Fitting a nanobody to a nuclear receptor domain-containing protein

How can one binder satisfy a surface that is part oily, part polar and part charged? The site on this target, a nuclear receptor domain-containing protein from Neoptera, mixes hydrophobic and amide side chains on helices with lysines, arginines and exposed backbone in loops. Burying nonpolar atoms generally pays, while polar groups stripped of water need new partners.

The target sequence is: MGTGDRLLDIPCKVCGDRSSGKHYGIYSCDGCSGFFKRSIHRNRVYTCKAQGDSKGRCPIDKTHRNQCRACRLNKCFQSAMNKDGKF

The starting binder, a 125-residue nanobody, is: EVQLLESGGGLVQPGGSLRLSCAASGFSFIRYFMSWVRQAPGKGPEWVSGIIIIVDMTYYARSVKGRFTISRDNSKNTLYLQMNSLRAEDTAVYYCARARNYLLAREDVRYFDYRGQGTLVTVSS

The two are predicted to dock like this:
Amino acid sequence: MGTGDRLLDIPCKVCGDRSSGKHYGIYSCDGCSGFFKRSIHRNRVYTCKAQGDSKGRCPIDKTHRNQCRACRLNKCFQSAMNKDGKF
Amino acid sequence: EVQLLESGGGLVQPGGSLRLSCAASGFSFIRYFMSWVRQAPGKGPEWVSGIIIIVDMTYYARSVKGRFTISRDNSKNTLYLQMNSLRAEDTAVYYCARARNYLLAREDVRYFDYRGQGTLVTVSS
């Protein structure tokens, strides 16, 4: 097994890090599942601050996922994270 | 084939109310940012309201917040817009539209990849 007894070889649909199981309907890491939970629970509205052609398209991977919360949340939706699994 | 069919438009006096409907078919609308976009005579299109169906998160343009309510009935694949306290400046053709990326579409209506034929709302004395 890789690192940690809870990590799978199945990638997080949001950022590509190792998933810890299905959360909110998709395989996802604890970071992205926690981020989604907090964002939906607190009804957060984030703004993407990138300029020009980068706006709304910030990279969301293991090393960049914390650089733009707006794009991270958008990627959660595009990956079909849904409240059926939690809300 | 993808279809979005708007209805419920009409003539109404200032201060009045209307409810628009949009019947969606040919796709799973639960996976989209569904929105209403309007176009007043002689003006460019303006995003009005949107909903991320799967998490029930709603968004409104400042010009309509507090007066308009977006909703849906997933069993009927139908999107609604309840419009209250209507004003003359709300006169427009109202379109139902879909997008994959709500960040882009809220700021630039060109990111909606499909819209219907529209339904005319006229607010006049």

All structures and changes in binding here come from computation, not measurement. Residues are numbered sequentially along each chain, not by an antibody scheme. Each step makes one mutation in the binder's recognition loops (CDR1, CDR2 and CDR3) and is compared with the baseline, the best design so far.

1. Does mutating aspartate 56 to proline in CDR2 reduce binding to the target? No, predicted binding increases, and this design becomes the baseline. Both residues only graze target Lys83, but their neighbours change. Binder Val55 gains a backbone-to-backbone hydrogen bond with Lys83 while losing target Phe36, and binder Met57 settles against target Asn43. Farther off, the backbone of binder Arg100 gains a hydrogen bond to target Gln78. Proline probably helps by favouring a useful loop shape.

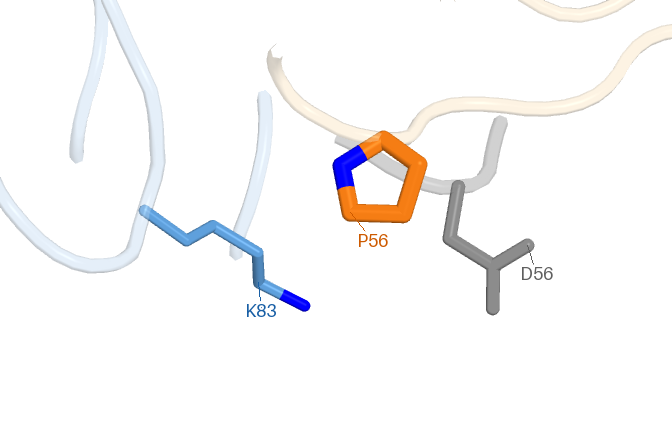
Aspartate 56 to proline is shown beside target Lys83, with the old side chain gray, the new one orange and the target blue. The close-ups each come from a single predicted structure, whose polar contacts are dashed; the description keeps to bonds found in a majority of the models.

2. How would you characterise the impact of leucine 103 to asparagine, in CDR3, on the bound state? It is predicted to be greatly destabilised, so leucine stays. Leucine lies against target Ala70, Cys71 and Asn74. The variant cannot be placed reliably, but a polar amide plausibly makes a poor cover for this largely nonpolar patch.

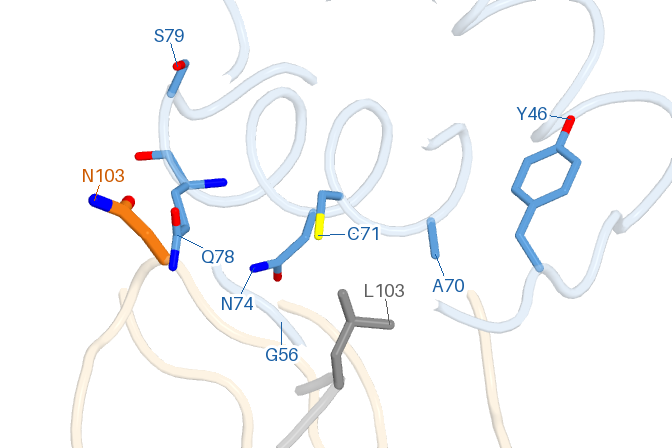
Leucine 103 to asparagine is overlaid on the earlier design's pose, near target Ala70, Cys71 and Asn74.

3. If valine 55 to tryptophan went into CDR2, would the complex be more or less stable? More stable, by prediction, and the mutation joins the baseline. Valine touches target Phe77 and Lys83. Tryptophan gives up the Lys83 contacts but reaches target Phe36, Ile40, Leu73, Cys76 and Phe77, and hydrogen-bonds to the backbone of target Met81. The backbone of binder Tyr102 also gains a hydrogen bond to target Asn74. The large indole ring seems to fill a hydrophobic hollow while finding a partner for its NH.

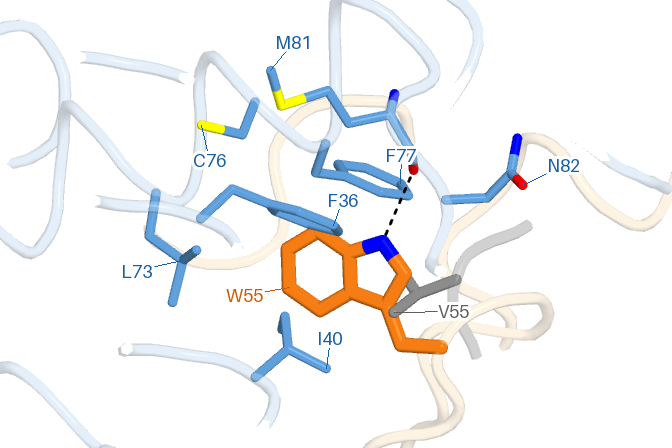
Valine 55 to tryptophan appears among target Phe36, Ile40, Leu73, Cys76, Phe77 and Met81.

4. Does leucine 104 to tyrosine, in CDR3, leave binding intact? No, it impairs modelled binding and is dropped. Leucine rests on target Gly56 and Arg57. Tyrosine instead meets target Lys55 and Gly56, hydrogen-bonding to the glycine's backbone, while binder Leu103 loses touch with that glycine. The new bond apparently fails to repay the disturbed packing.

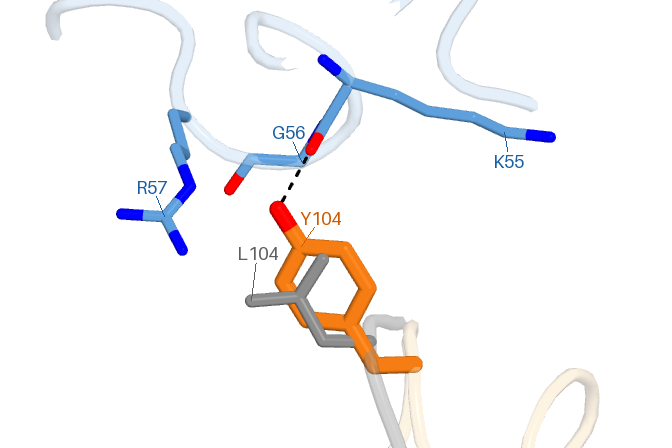
Leucine 104 to tyrosine is drawn with target Lys55, Gly56 and Arg57.

5. Does arginine 100 to tyrosine, in CDR3, bring about stronger binding than the baseline's? No, predicted binding weakens, and arginine remains. The hydrogen bond from this residue's backbone to target Gln78 gives way to simple packing against the glutamine. A stiff, broad ring may fit here less easily than a flexible chain.

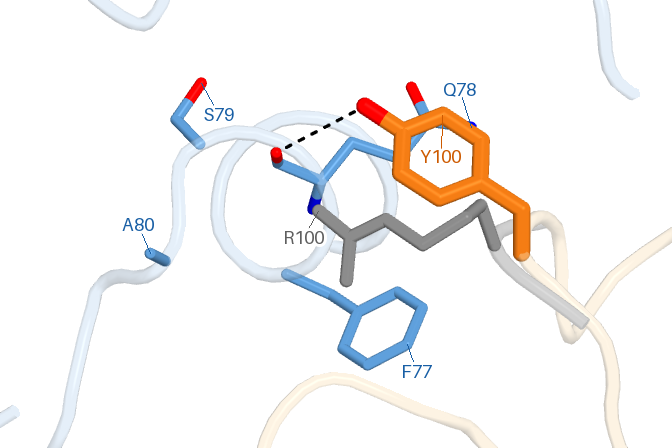
Arginine 100 to tyrosine is shown by target Phe77, Gln78, Ser79 and Ala80.

6. Consider leucine 104 to glutamate. Does it raise, lower or preserve binding? It lowers computed binding sharply, so the baseline stands. Glutamate keeps contact with target Arg57 and forms a salt bridge to it, but leaves target Gly56. An exposed salt bridge often earns little once the cost of shedding water is paid, and leucine's nonpolar fit is probably worth more.

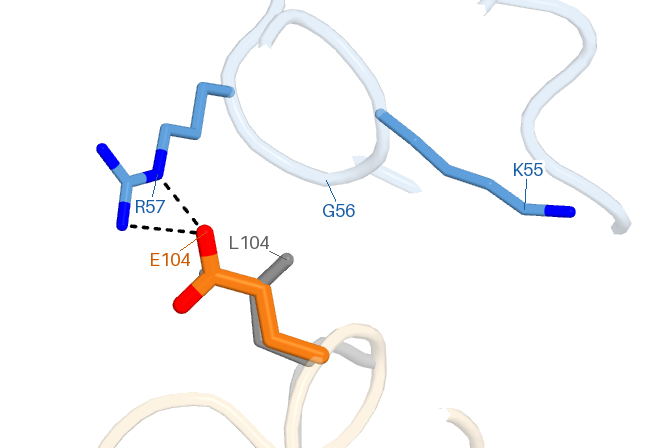
Leucine 104 to glutamate appears beside target Lys55, Gly56 and Arg57.

7. Does tryptophan 55 to isoleucine reduce binding? Yes, the predicted loss is large, and tryptophan is kept. Of the target's hydrophobic cluster, isoleucine reaches only Ile40. Its backbone hydrogen-bonds to target Lys83, but the bond to target Met81 goes, as does that between binder Tyr102 and target Asn74. Together with valine's showing, this suggests that the hollow rewards size and reach beyond mere oiliness.

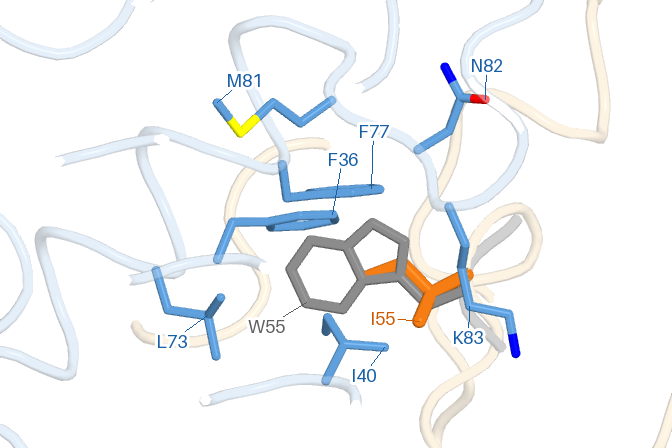
Tryptophan 55 to isoleucine is drawn among target Phe36, Ile40, Leu73, Phe77, Met81 and Lys83.

8. What is the impact of tyrosine 102 to leucine, in CDR3, on the bound state? The modelled complex is strongly destabilised, so tyrosine stays. Tyrosine lies against target Asn74 and Phe77, and its backbone hydrogen-bonds to Asn74. Leucine's contacts are uncertain because no dependable arrangement emerges, but a branched chain may be a poor substitute for a flat ring next to Phe77.

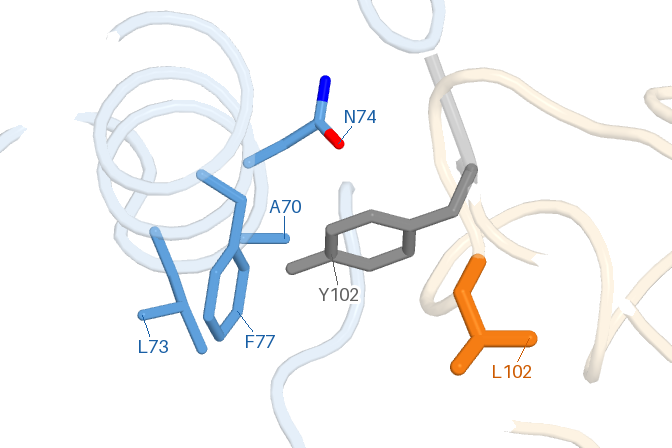
Tyrosine 102 to leucine is shown with target Ala70, Leu73, Asn74 and Phe77.

9. If phenylalanine 33 to isoleucine went into CDR1, would the complex be more or less stable? It is expected to be far less stable, and the mutation is discarded. Phenylalanine also leans on target Phe77. The variant's position on the target is unresolved, though the result hints again that Phe77 favours aromatic neighbours.

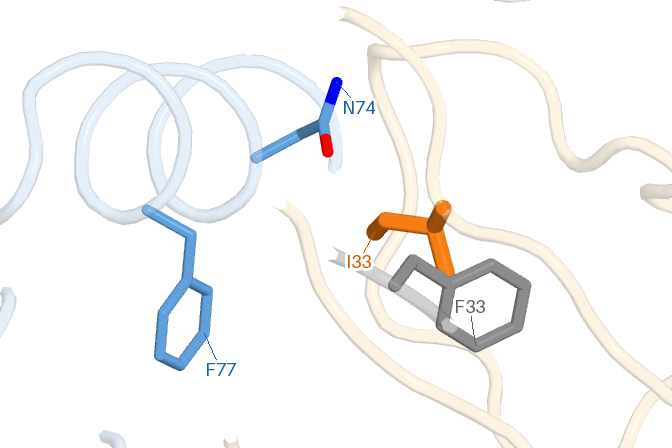
Phenylalanine 33 to isoleucine appears near target Asn74 and Phe77.

10. Does arginine 31 to lysine, in CDR1, leave binding intact? Yes, predicted binding is essentially untouched, and without a gain the baseline keeps arginine. Either side chain rests against target Phe87, so one long, positively charged residue seems to serve as well as the other.

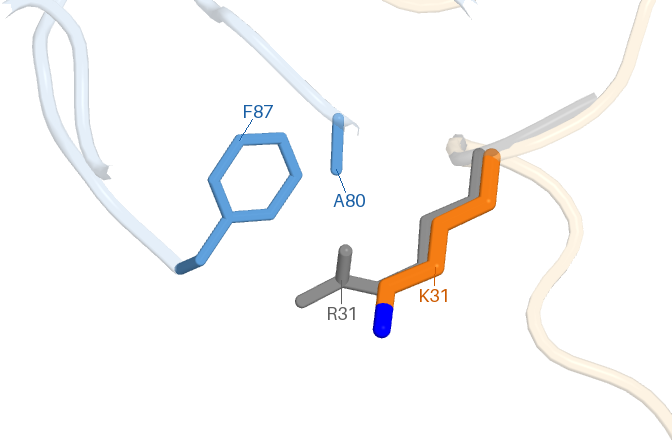
Arginine 31 to lysine is drawn with target Ala80 and Phe87.

11. Does arginine 100 to leucine produce stronger binding than the baseline's? No, computed binding roughly matches it, and arginine is retained. Leucine only brushes target Asn74, Phe77 and Gln78, and the backbone hydrogen bond to Gln78 is absent. Neither that bond nor the charge looks essential, so tyrosine's cost in step 5 more likely comes from its shape.

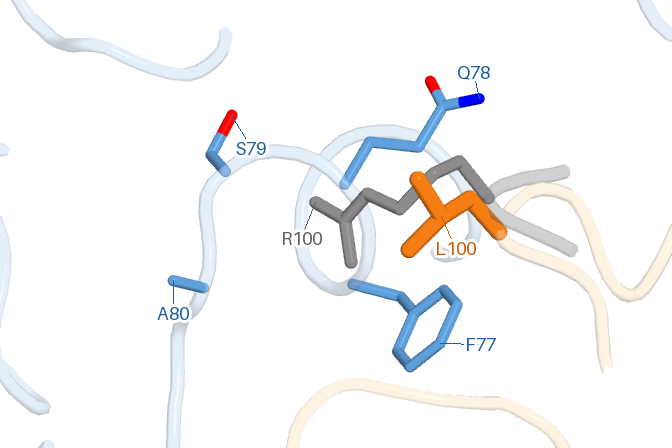
Arginine 100 to leucine is shown alongside target Phe77, Gln78, Ser79 and Ala80.

12. Consider arginine 100 to proline. Does it raise, lower or preserve binding? It lowers predicted binding greatly and is not adopted. Proline makes only glancing contact with target Phe77 and Gln78 and lacks the hydrogen bond to Gln78, much as leucine does. Here, however, binder Tyr102 also loses its backbone bond to target Asn74. Proline's constrained backbone may distort this stretch of CDR3.

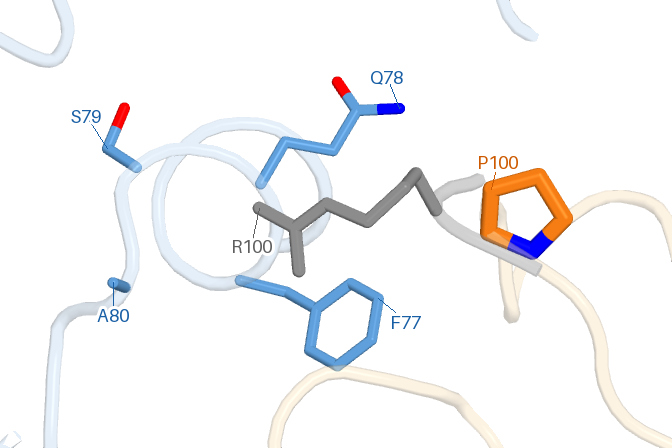
Arginine 100 to proline appears by target Phe77, Gln78, Ser79 and Ala80.

13. Does tyrosine 102 to lysine reduce binding? Yes, modelled binding falls steeply, and the baseline is unchanged. The variant has no trustworthy placement from which to read contacts. A thin, charged chain presumably cannot replace the ring's broad contact with target Asn74 and Phe77.

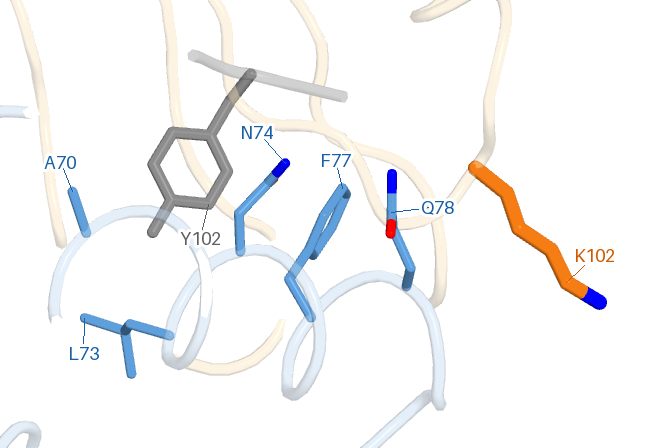
Tyrosine 102 to lysine is overlaid on the earlier design's pose, near target Leu73, Asn74 and Phe77.

14. How does tyrosine 102 to arginine affect the bound state? It is predicted to be heavily destabilised, so tyrosine again stays. Arginine has a flat end group, but a charged and strongly hydrated one. Its contacts cannot be assigned with confidence, yet the leucine, lysine and arginine results all fit a preference for an aromatic ring against target Asn74 and Phe77.

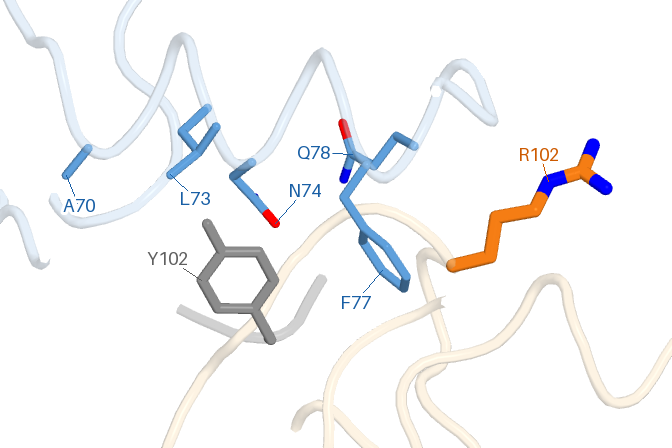
Tyrosine 102 to arginine is superimposed on the earlier design's pose, beside target Leu73, Asn74 and Phe77.

15. If methionine 57 to arginine went into CDR2, would the complex be more or less stable? The computed complex is more stable, and this design becomes the baseline. Methionine touches target Ile40 and Asn43. Arginine lets go of Ile40, stays against Asn43, and hydrogen-bonds to Asn43 and to the backbones of target Ser39 and Arg44. Its guanidinium group, a versatile donor, probably suits the carbonyl oxygens available where a target helix gives way to a loop.

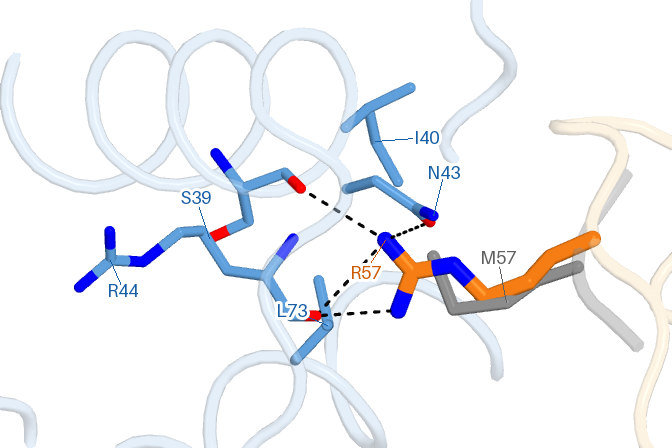
Methionine 57 to arginine is drawn with target Ser39, Ile40, Asn43 and Arg44.

16. Does leucine 103 to isoleucine leave binding intact? Yes, predicted binding is about the same, and the baseline keeps leucine. Both isomers cover target Gly56, Ala70, Cys71 and Asn74. Set beside asparagine in step 2, this suggests that nonpolar character matters more here than exact branching.

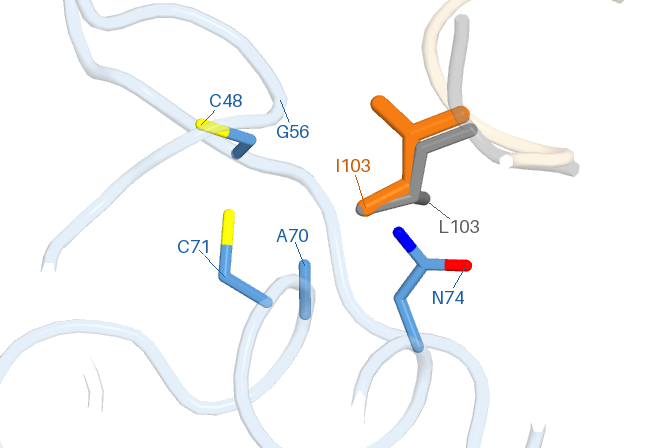
Leucine 103 to isoleucine is shown among target Gly56, Ala70, Cys71 and Asn74.

The best design overall carries aspartate 56 to proline, valine 55 to tryptophan and methionine 57 to arginine. It is predicted to bind far better than the starting nanobody, although confidence in its modelled interface is only moderate.

Its sequence is: EVQLLESGGGLVQPGGSLRLSCAASGFSFIRYFMSWVRQAPGKGPEWVSGIIIIWPRTYYARSVKGRFTISRDNSKNTLYLQMNSLRAEDTAVYYCARARNYLLAREDVRYFDYRGQGTLVTVSS

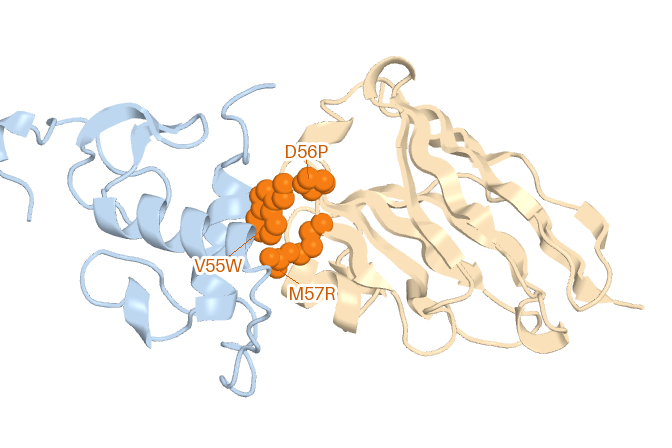
The whole final complex is shown with the target pale blue, the binder pale orange and the side chains that differ from the start as orange spheres.

The predictions favour a binder that surrounds target Phe77 with aromatic rings, here Phe33, Trp55 and Tyr102. Trp55 also extends to target Phe36, Ile40 and Leu73 and hydrogen-bonds to the target's backbone. Beside it, the favoured residues are proline at binder position 56, probably for loop shape, and arginine at 57, for hydrogen bonds around target Asn43. In CDR3, position 103 does best with leucine or isoleucine and 104 with leucine. There is some latitude at binder position 31, which accepts lysine, and at 100, which accepts leucine.

The predictions disfavour smaller aliphatic residues at binder positions 33, 55 and 102, positive charges at 102, asparagine at 103, and tyrosine or proline at 100. They also disfavour tyrosine or glutamate at 104, where a new hydrogen bond or salt bridge comes at the expense of existing packing.